# Reading an antibody interface on elongation factor 1-beta

Our target is elongation factor 1-beta, a protein synthesis factor, from a Thermoproteota archaeon. The site is a helical face together with the strand and loops beside it.

Target sequence: MGRVLLEVVLYPESADVLDSVRSSLQSKLAEVAEIVDVSERPIAFGLSAIAVRLIVDESLGTEPVERVLGEISGLSSFNIERVTRVL

Our binder is an antibody Fv, with a heavy chain (HC) and a light chain (LC), each numbered sequentially.

Starting design: VH: EVQLVESGGGLVQPGGSLRLSCAASGFTSNKDYSHWVRQSPGKGLEWVARIYISSGYSRYADSVKGRFTISADTSKNTAYLQMNSLRAEDTAIYYCSRGEGGGSFLIEYWGQGTLVTVSS VL: DIQMTQSPILLSASVGDRVTITCRASQDVSGYLAWYQQRTNGSPRLLIYSATSLASGVPSRFSGSRSGTDFTLTISSLQPEDEADYYCQQDSNVPYTFGAGTKVEIK

On the target, the helical face presents Glu63, Glu66 and Arg67, the strand runs from Ser76 to Ile80, and Glu13 sits in a loop. We compare each design with the best so far, which we call the template. Every structure and every effect you will meet comes from computer prediction, and none has been measured.

## 1. HC Y52W

We begin in CDR-H2, where HC Tyr52 rests against Phe78 of the target strand. Substituting tryptophan is predicted to be harmful. The complex has no reliable pose, so we cannot read new contacts, but the larger double ring may fit poorly here.

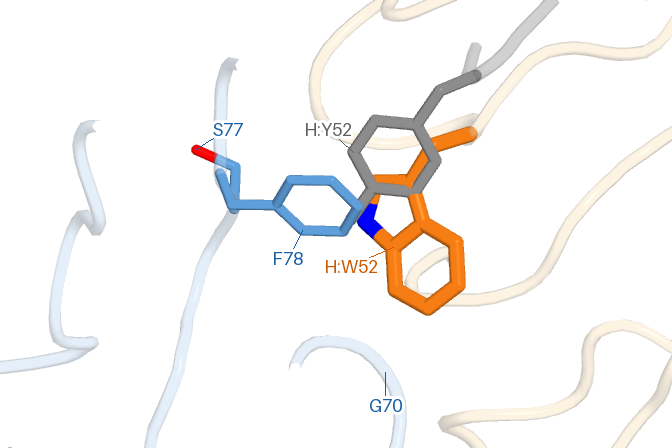
HC Y52W beside target Gly70, Ser77 and Phe78, with the old side chain gray, the new one orange and target residues blue. Dashes in these pictures mark polar contacts in a single prediction; the text follows the consensus of the predictions, so the two can differ.

## 2. HC G103Q + F105S, LC S92K + Y96N

HC Gly103 grazes target Arg67, Gly70 and Glu71, while HC Phe105 lies across Glu63, Glu66 and Arg67. The LC Ser92 backbone hydrogen-bonds to target Arg67, and LC Tyr96 brushes Glu63. This design is predicted to bind much more weakly, and its placement is uncertain. Losing the phenylalanine ring is plausibly costly, but we cannot separate four substitutions.

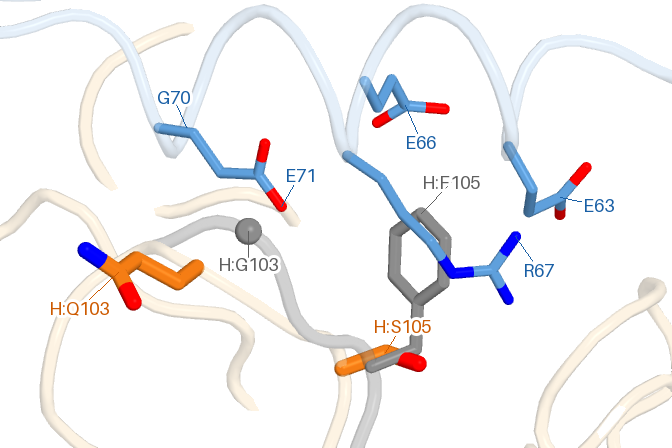
HC G103Q + F105S, overlaid on the template's pose, with target Glu63, Glu66, Arg67, Gly70 and Glu71.

## 3. HC Y33R + Y52F + S54N, LC V94I

HC Tyr33 both hydrogen-bonds to and leans on target Glu66. HC Tyr52 meets Phe78, HC Ser54 skims Ser77 and Phe78, and LC Val94 sits against Glu63. The combination is predicted to be very harmful. Arginine near a glutamate sounds attractive, but without a dependable structure we cannot say whether they pair, or which substitution costs most.

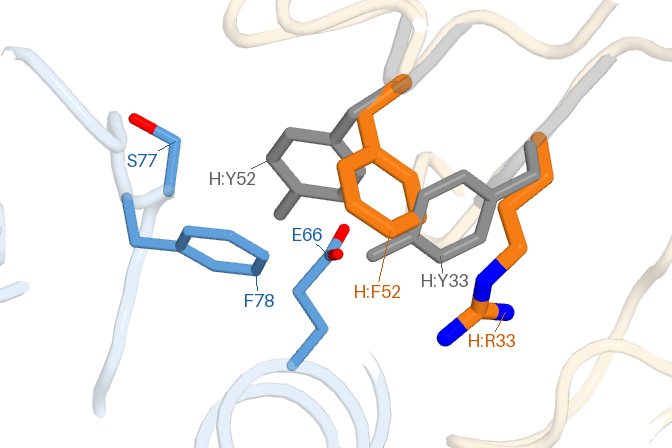
HC Y33R + Y52F, overlaid on the template's pose, with target Glu66, Ser77 and Phe78.

## 4. HC K31Y

Now look at CDR-H1. HC Lys31 forms a salt bridge with target Glu13, hydrogen-bonds to the Leu75 backbone and lies against Ser76. With tyrosine, the design is predicted to bind far more weakly. No clear pose emerges, and the likely explanation is that a neutral ring cannot replace a flexible, positively charged side chain.

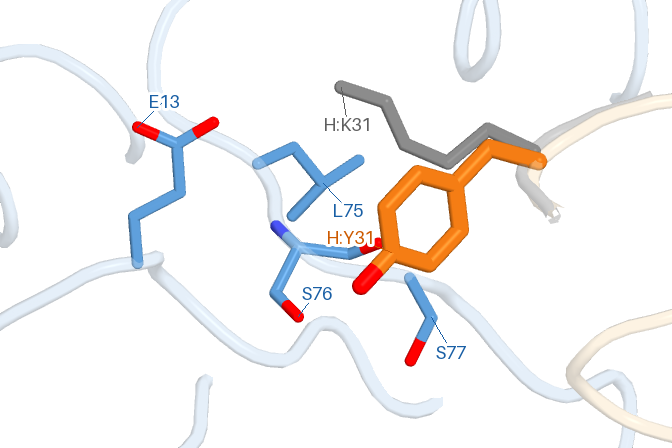
HC K31Y, overlaid on the template's pose, with target Glu13, Leu75, Ser76 and Ser77.

## 5. HC S55Y

HC Ser55 hydrogen-bonds to the backbone of target Phe78 and nestles against Asn79. Tyrosine here is predicted to be strongly harmful, leaving the binding mode unresolved. Both residues carry a hydroxyl, but tyrosine holds it much farther out, probably too far for this close approach to the strand.

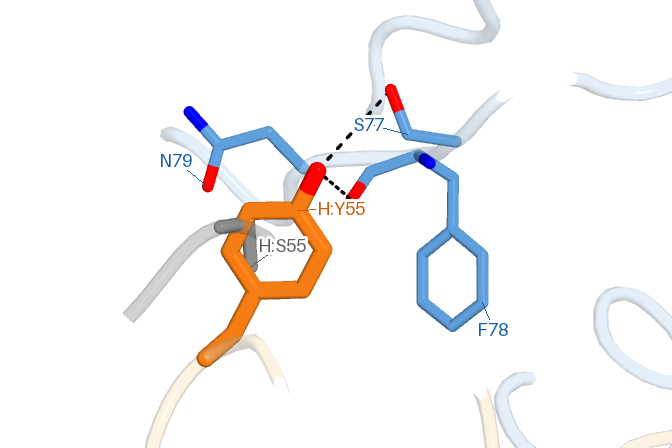
HC S55Y beside target Ser77, Phe78 and Asn79.

## 6. HC F105N

In CDR-H3, HC Phe105 covers target Glu63, Glu66 and Arg67. The asparagine design is predicted to bind much more weakly and has no trustworthy pose. Why might a polar residue do poorly among charges? These target side chains have hydrocarbon stems, which a broad ring can probably cover better than a small amide.

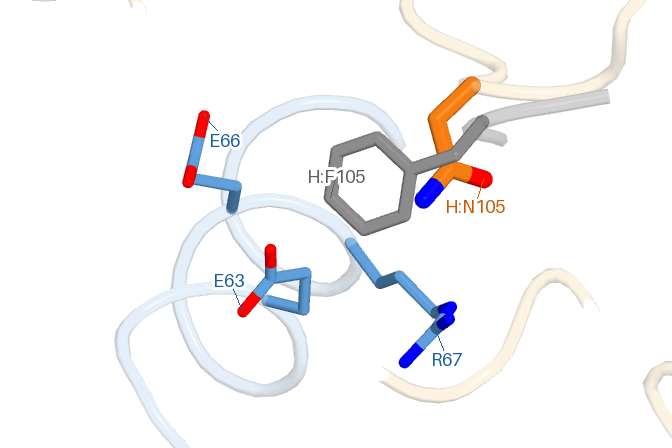
HC F105N, overlaid on the template's pose, with target Glu63, Glu66 and Arg67.

## 7. HC F105I

Here the same ring, over the same helical patch, gives way to isoleucine. This substitution is predicted to be very harmful, again without a settled pose. So hydrophobicity alone seems insufficient, and we can infer that the size or flat shape of phenylalanine matters.

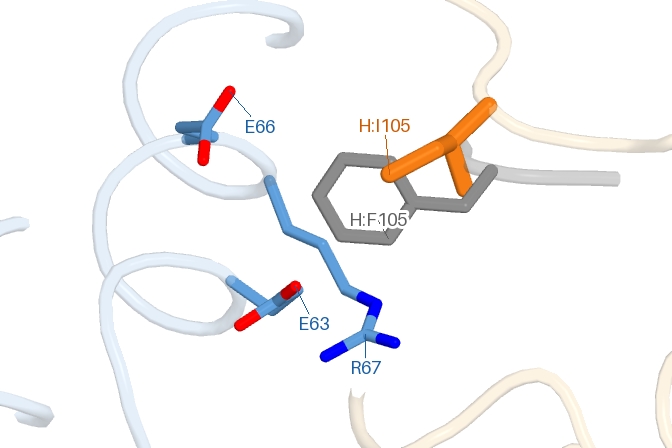
HC F105I, overlaid on the template's pose, with target Glu63, Glu66 and Arg67.

## 8. HC S54A

HC Ser54 makes only glancing contact with target Ser77 and Phe78, and alanine simply removes its hydroxyl. The design is predicted to bind much more tightly, and it becomes the template.

HC Ala54 just brushes Ser77, so the contacts do not explain the gain. Perhaps the hydroxyl was giving up water without finding a partner, or alanine suits the loop's shape better.

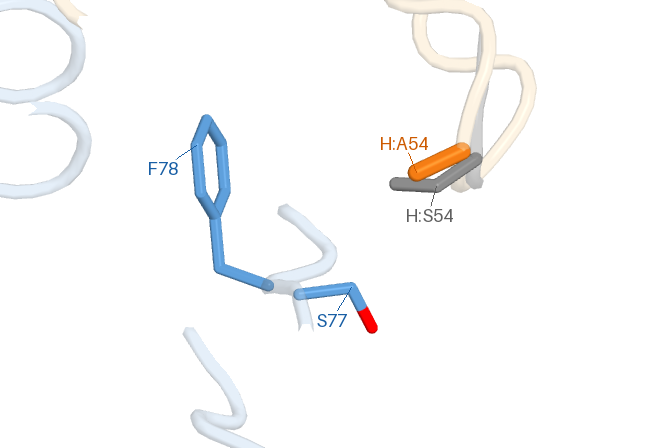
HC S54A beside target Ser77 and Phe78.

## 9. LC N93K

In the current template, LC Asn93 of CDR-L3 lightly touches target Ser59, Leu60 and Glu63. Lysine is predicted to be harmless but no real help, so the template stays.

LC Lys93 hydrogen-bonds to the backbone of target Ser59, and the LC Val94 backbone gains a hydrogen bond to Glu63. Meanwhile, HC Tyr33 loses its packing against Glu66. These gains and losses may cancel.

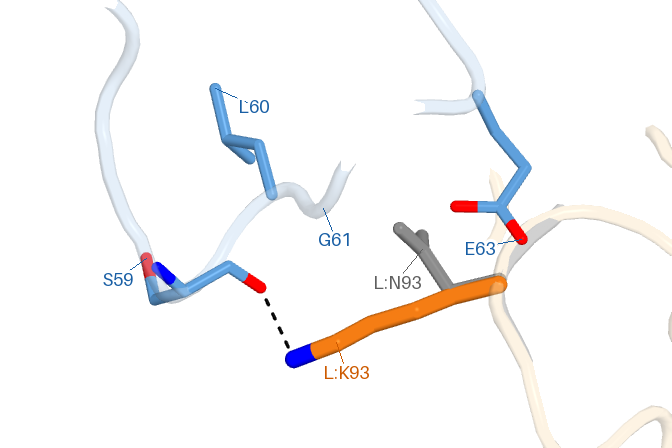
LC N93K beside target Ser59, Leu60, Gly61 and Glu63.

## 10. HC K31S

We return to HC Lys31 and its contacts with target Glu13, Leu75 and Ser76. With serine, the design is predicted to bind far more weakly, and its pose is unclear. A small residue and a bulky one have now both fared poorly, which points to the lysine's charge and reach.

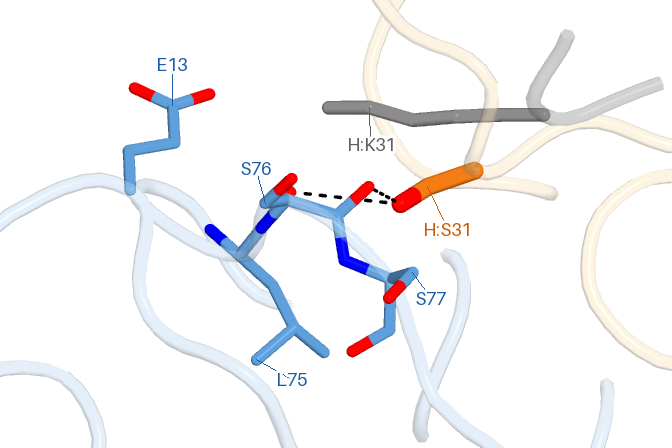
HC K31S beside target Glu13, Leu75, Ser76 and Ser77.

## 11. HC Y52F + S55P, LC N93H + V94P

HC Tyr52 and Ser55 both engage target Phe78, and Ser55 also meets Asn79. LC Asn93 skims Ser59, Leu60 and Glu63, while LC Val94 rests on Glu63. Together, the substitutions are predicted to be very harmful, with no dependable pose. Proline removes the serine's hydroxyl and could distort either loop, though no single cause is isolated.

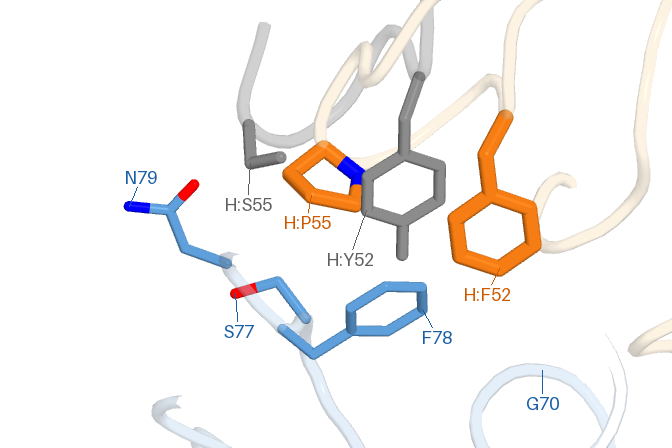
HC Y52F + S55P beside target Gly70, Ser77, Phe78 and Asn79.

## 12. HC Y52K + R59N + G103E, LC S92R

HC Tyr52 contacts target Phe78, and HC Arg59 hydrogen-bonds to Thr62 and forms a salt bridge with Glu63. HC Gly103 grazes Arg67 and Gly70, and the LC Ser92 backbone bonds to Arg67. This design is predicted to bind much more weakly and cannot be placed reliably. Giving up both a ring and a salt bridge may contribute, as may bringing another arginine near target Arg67.

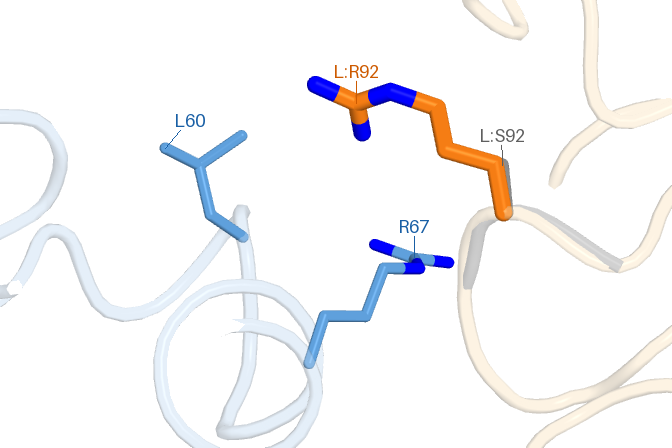
LC S92R, overlaid on the template's pose, with target Leu60 and Arg67.

## 13. HC Y57L, LC G31S + N93K + Y96F

HC Tyr57 lies against target Thr62, Glu66 and Ile80. LC Gly31 has no lasting target contact, LC Asn93 brushes Ser59, Leu60 and Glu63, and LC Tyr96 hydrogen-bonds to Glu63. The set is predicted to be helpful, and all four substitutions join Ala54 in the template.

HC Leu57 keeps the contacts with Glu66 and Ile80. LC Lys93 bonds to the Ser59 backbone and rests on Leu60, LC Phe96 packs against Glu63, and LC Ser31 still makes no steady contact. Elsewhere, HC Tyr52 and Ala54 settle against target Ser77, while HC Tyr33 loses its packing on Glu66. A snugger fit along the strand may help, but we cannot credit one substitution, and N93K alone was neutral.

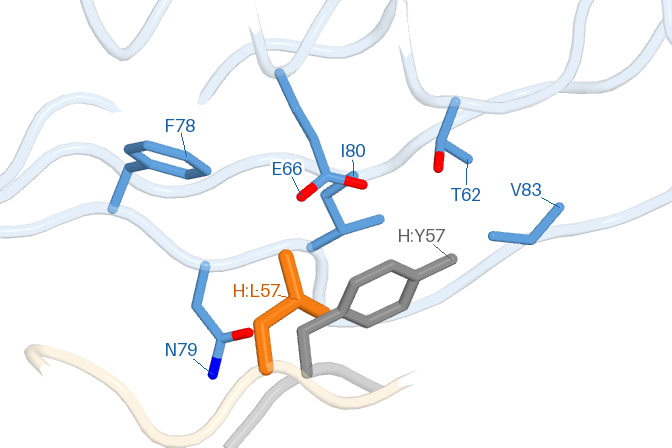
HC Y57L beside target Thr62, Glu66, Phe78, Asn79, Ile80 and Val83.

## 14. HC Y52R + S55K + L57V, LC F96W

HC Tyr52 now lies against target Ser77 and Phe78, HC Ser55 bonds to the Phe78 backbone, HC Leu57 contacts Glu66 and Ile80, and LC Phe96 meets Glu63. This combination is predicted to be strongly harmful and yields no clear pose. Two long, charged side chains may suit this uncharged stretch of strand poorly, although the other substitutions could contribute.

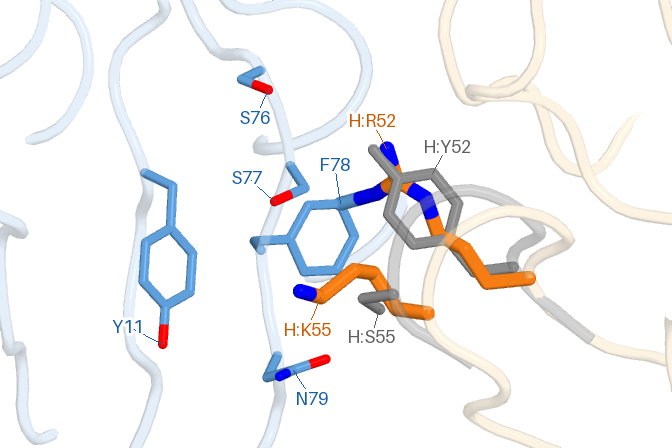
HC Y52R + S55K beside target Tyr11, Ser76, Ser77, Phe78 and Asn79.

## 15. HC K31Y + L57Y + G103N, LC F96R

HC Lys31 holds target Glu13, Leu75 and Ser76, and HC Leu57 rests on Glu66 and Ile80. HC Gly103 skims Arg67, Gly70 and Glu71, and LC Phe96 lies against Glu63. The design is predicted to bind far more weakly, with its position uncertain. K31Y was very harmful alone in an earlier template and may be enough to explain this, so we learn little about the others.

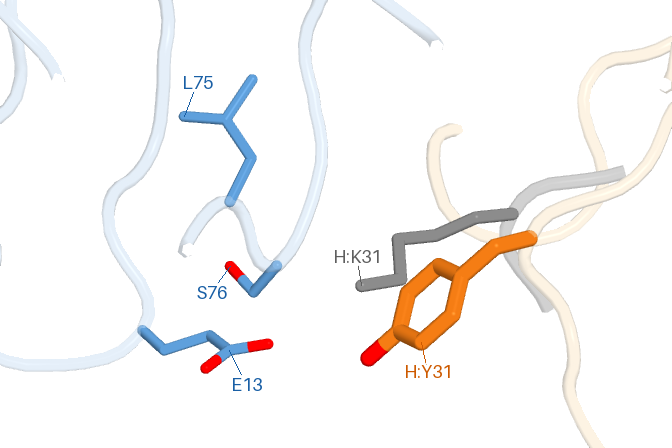
HC K31Y, overlaid on the template's pose, with target Glu13, Leu75 and Ser76.

## What this target wants

Our best is design 13, carrying HC S54A + Y57L and LC G31S + N93K + Y96F. It is predicted to bind much more tightly than the starting design, with a confidently modelled interface.

Final design: VH: EVQLVESGGGLVQPGGSLRLSCAASGFTSNKDYSHWVRQSPGKGLEWVARIYIASGLSRYADSVKGRFTISADTSKNTAYLQMNSLRAEDTAIYYCSRGEGGGSFLIEYWGQGTLVTVSS VL: DIQMTQSPILLSASVGDRVTITCRASQDVSSYLAWYQQRTNGSPRLLIYSATSLASGVPSRFSGSRSGTDFTLTISSLQPEDEADYYCQQDSKVPFTFGAGTKVEIK

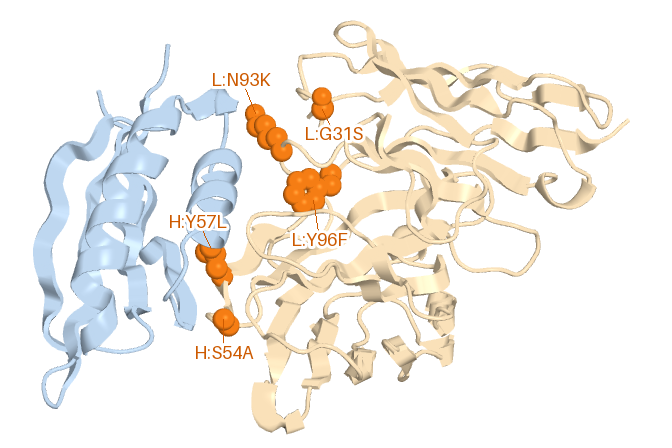
The whole final complex, with the target pale blue, the binder pale orange and side chains that differ from the start as orange spheres.

The predictions favor a long positive side chain at HC 31 for target Glu13, and phenylalanine at HC 105 across the helix. Along the strand, they favor tyrosine at HC 52, alanine at HC 54 and a small hydrogen-bonding serine at HC 55.

The modelled interface also keeps HC Arg50 paired with target Glu63 and Glu66, HC Arg59 with Glu63, and HC Tyr33 bonded to Glu66. Target Arg67 is held by LC Tyr32 and the backbones of LC Asp91 and Ser92. None of these binder residues was varied alone, and HC Leu57 and LC Ser31, Lys93 and Phe96 are favored only as a group.

Finally, the predictions argue against removing the charge at HC 31, giving up the ring at HC 105, or adding bulk at HC 52 or 55, where the binder approaches the strand.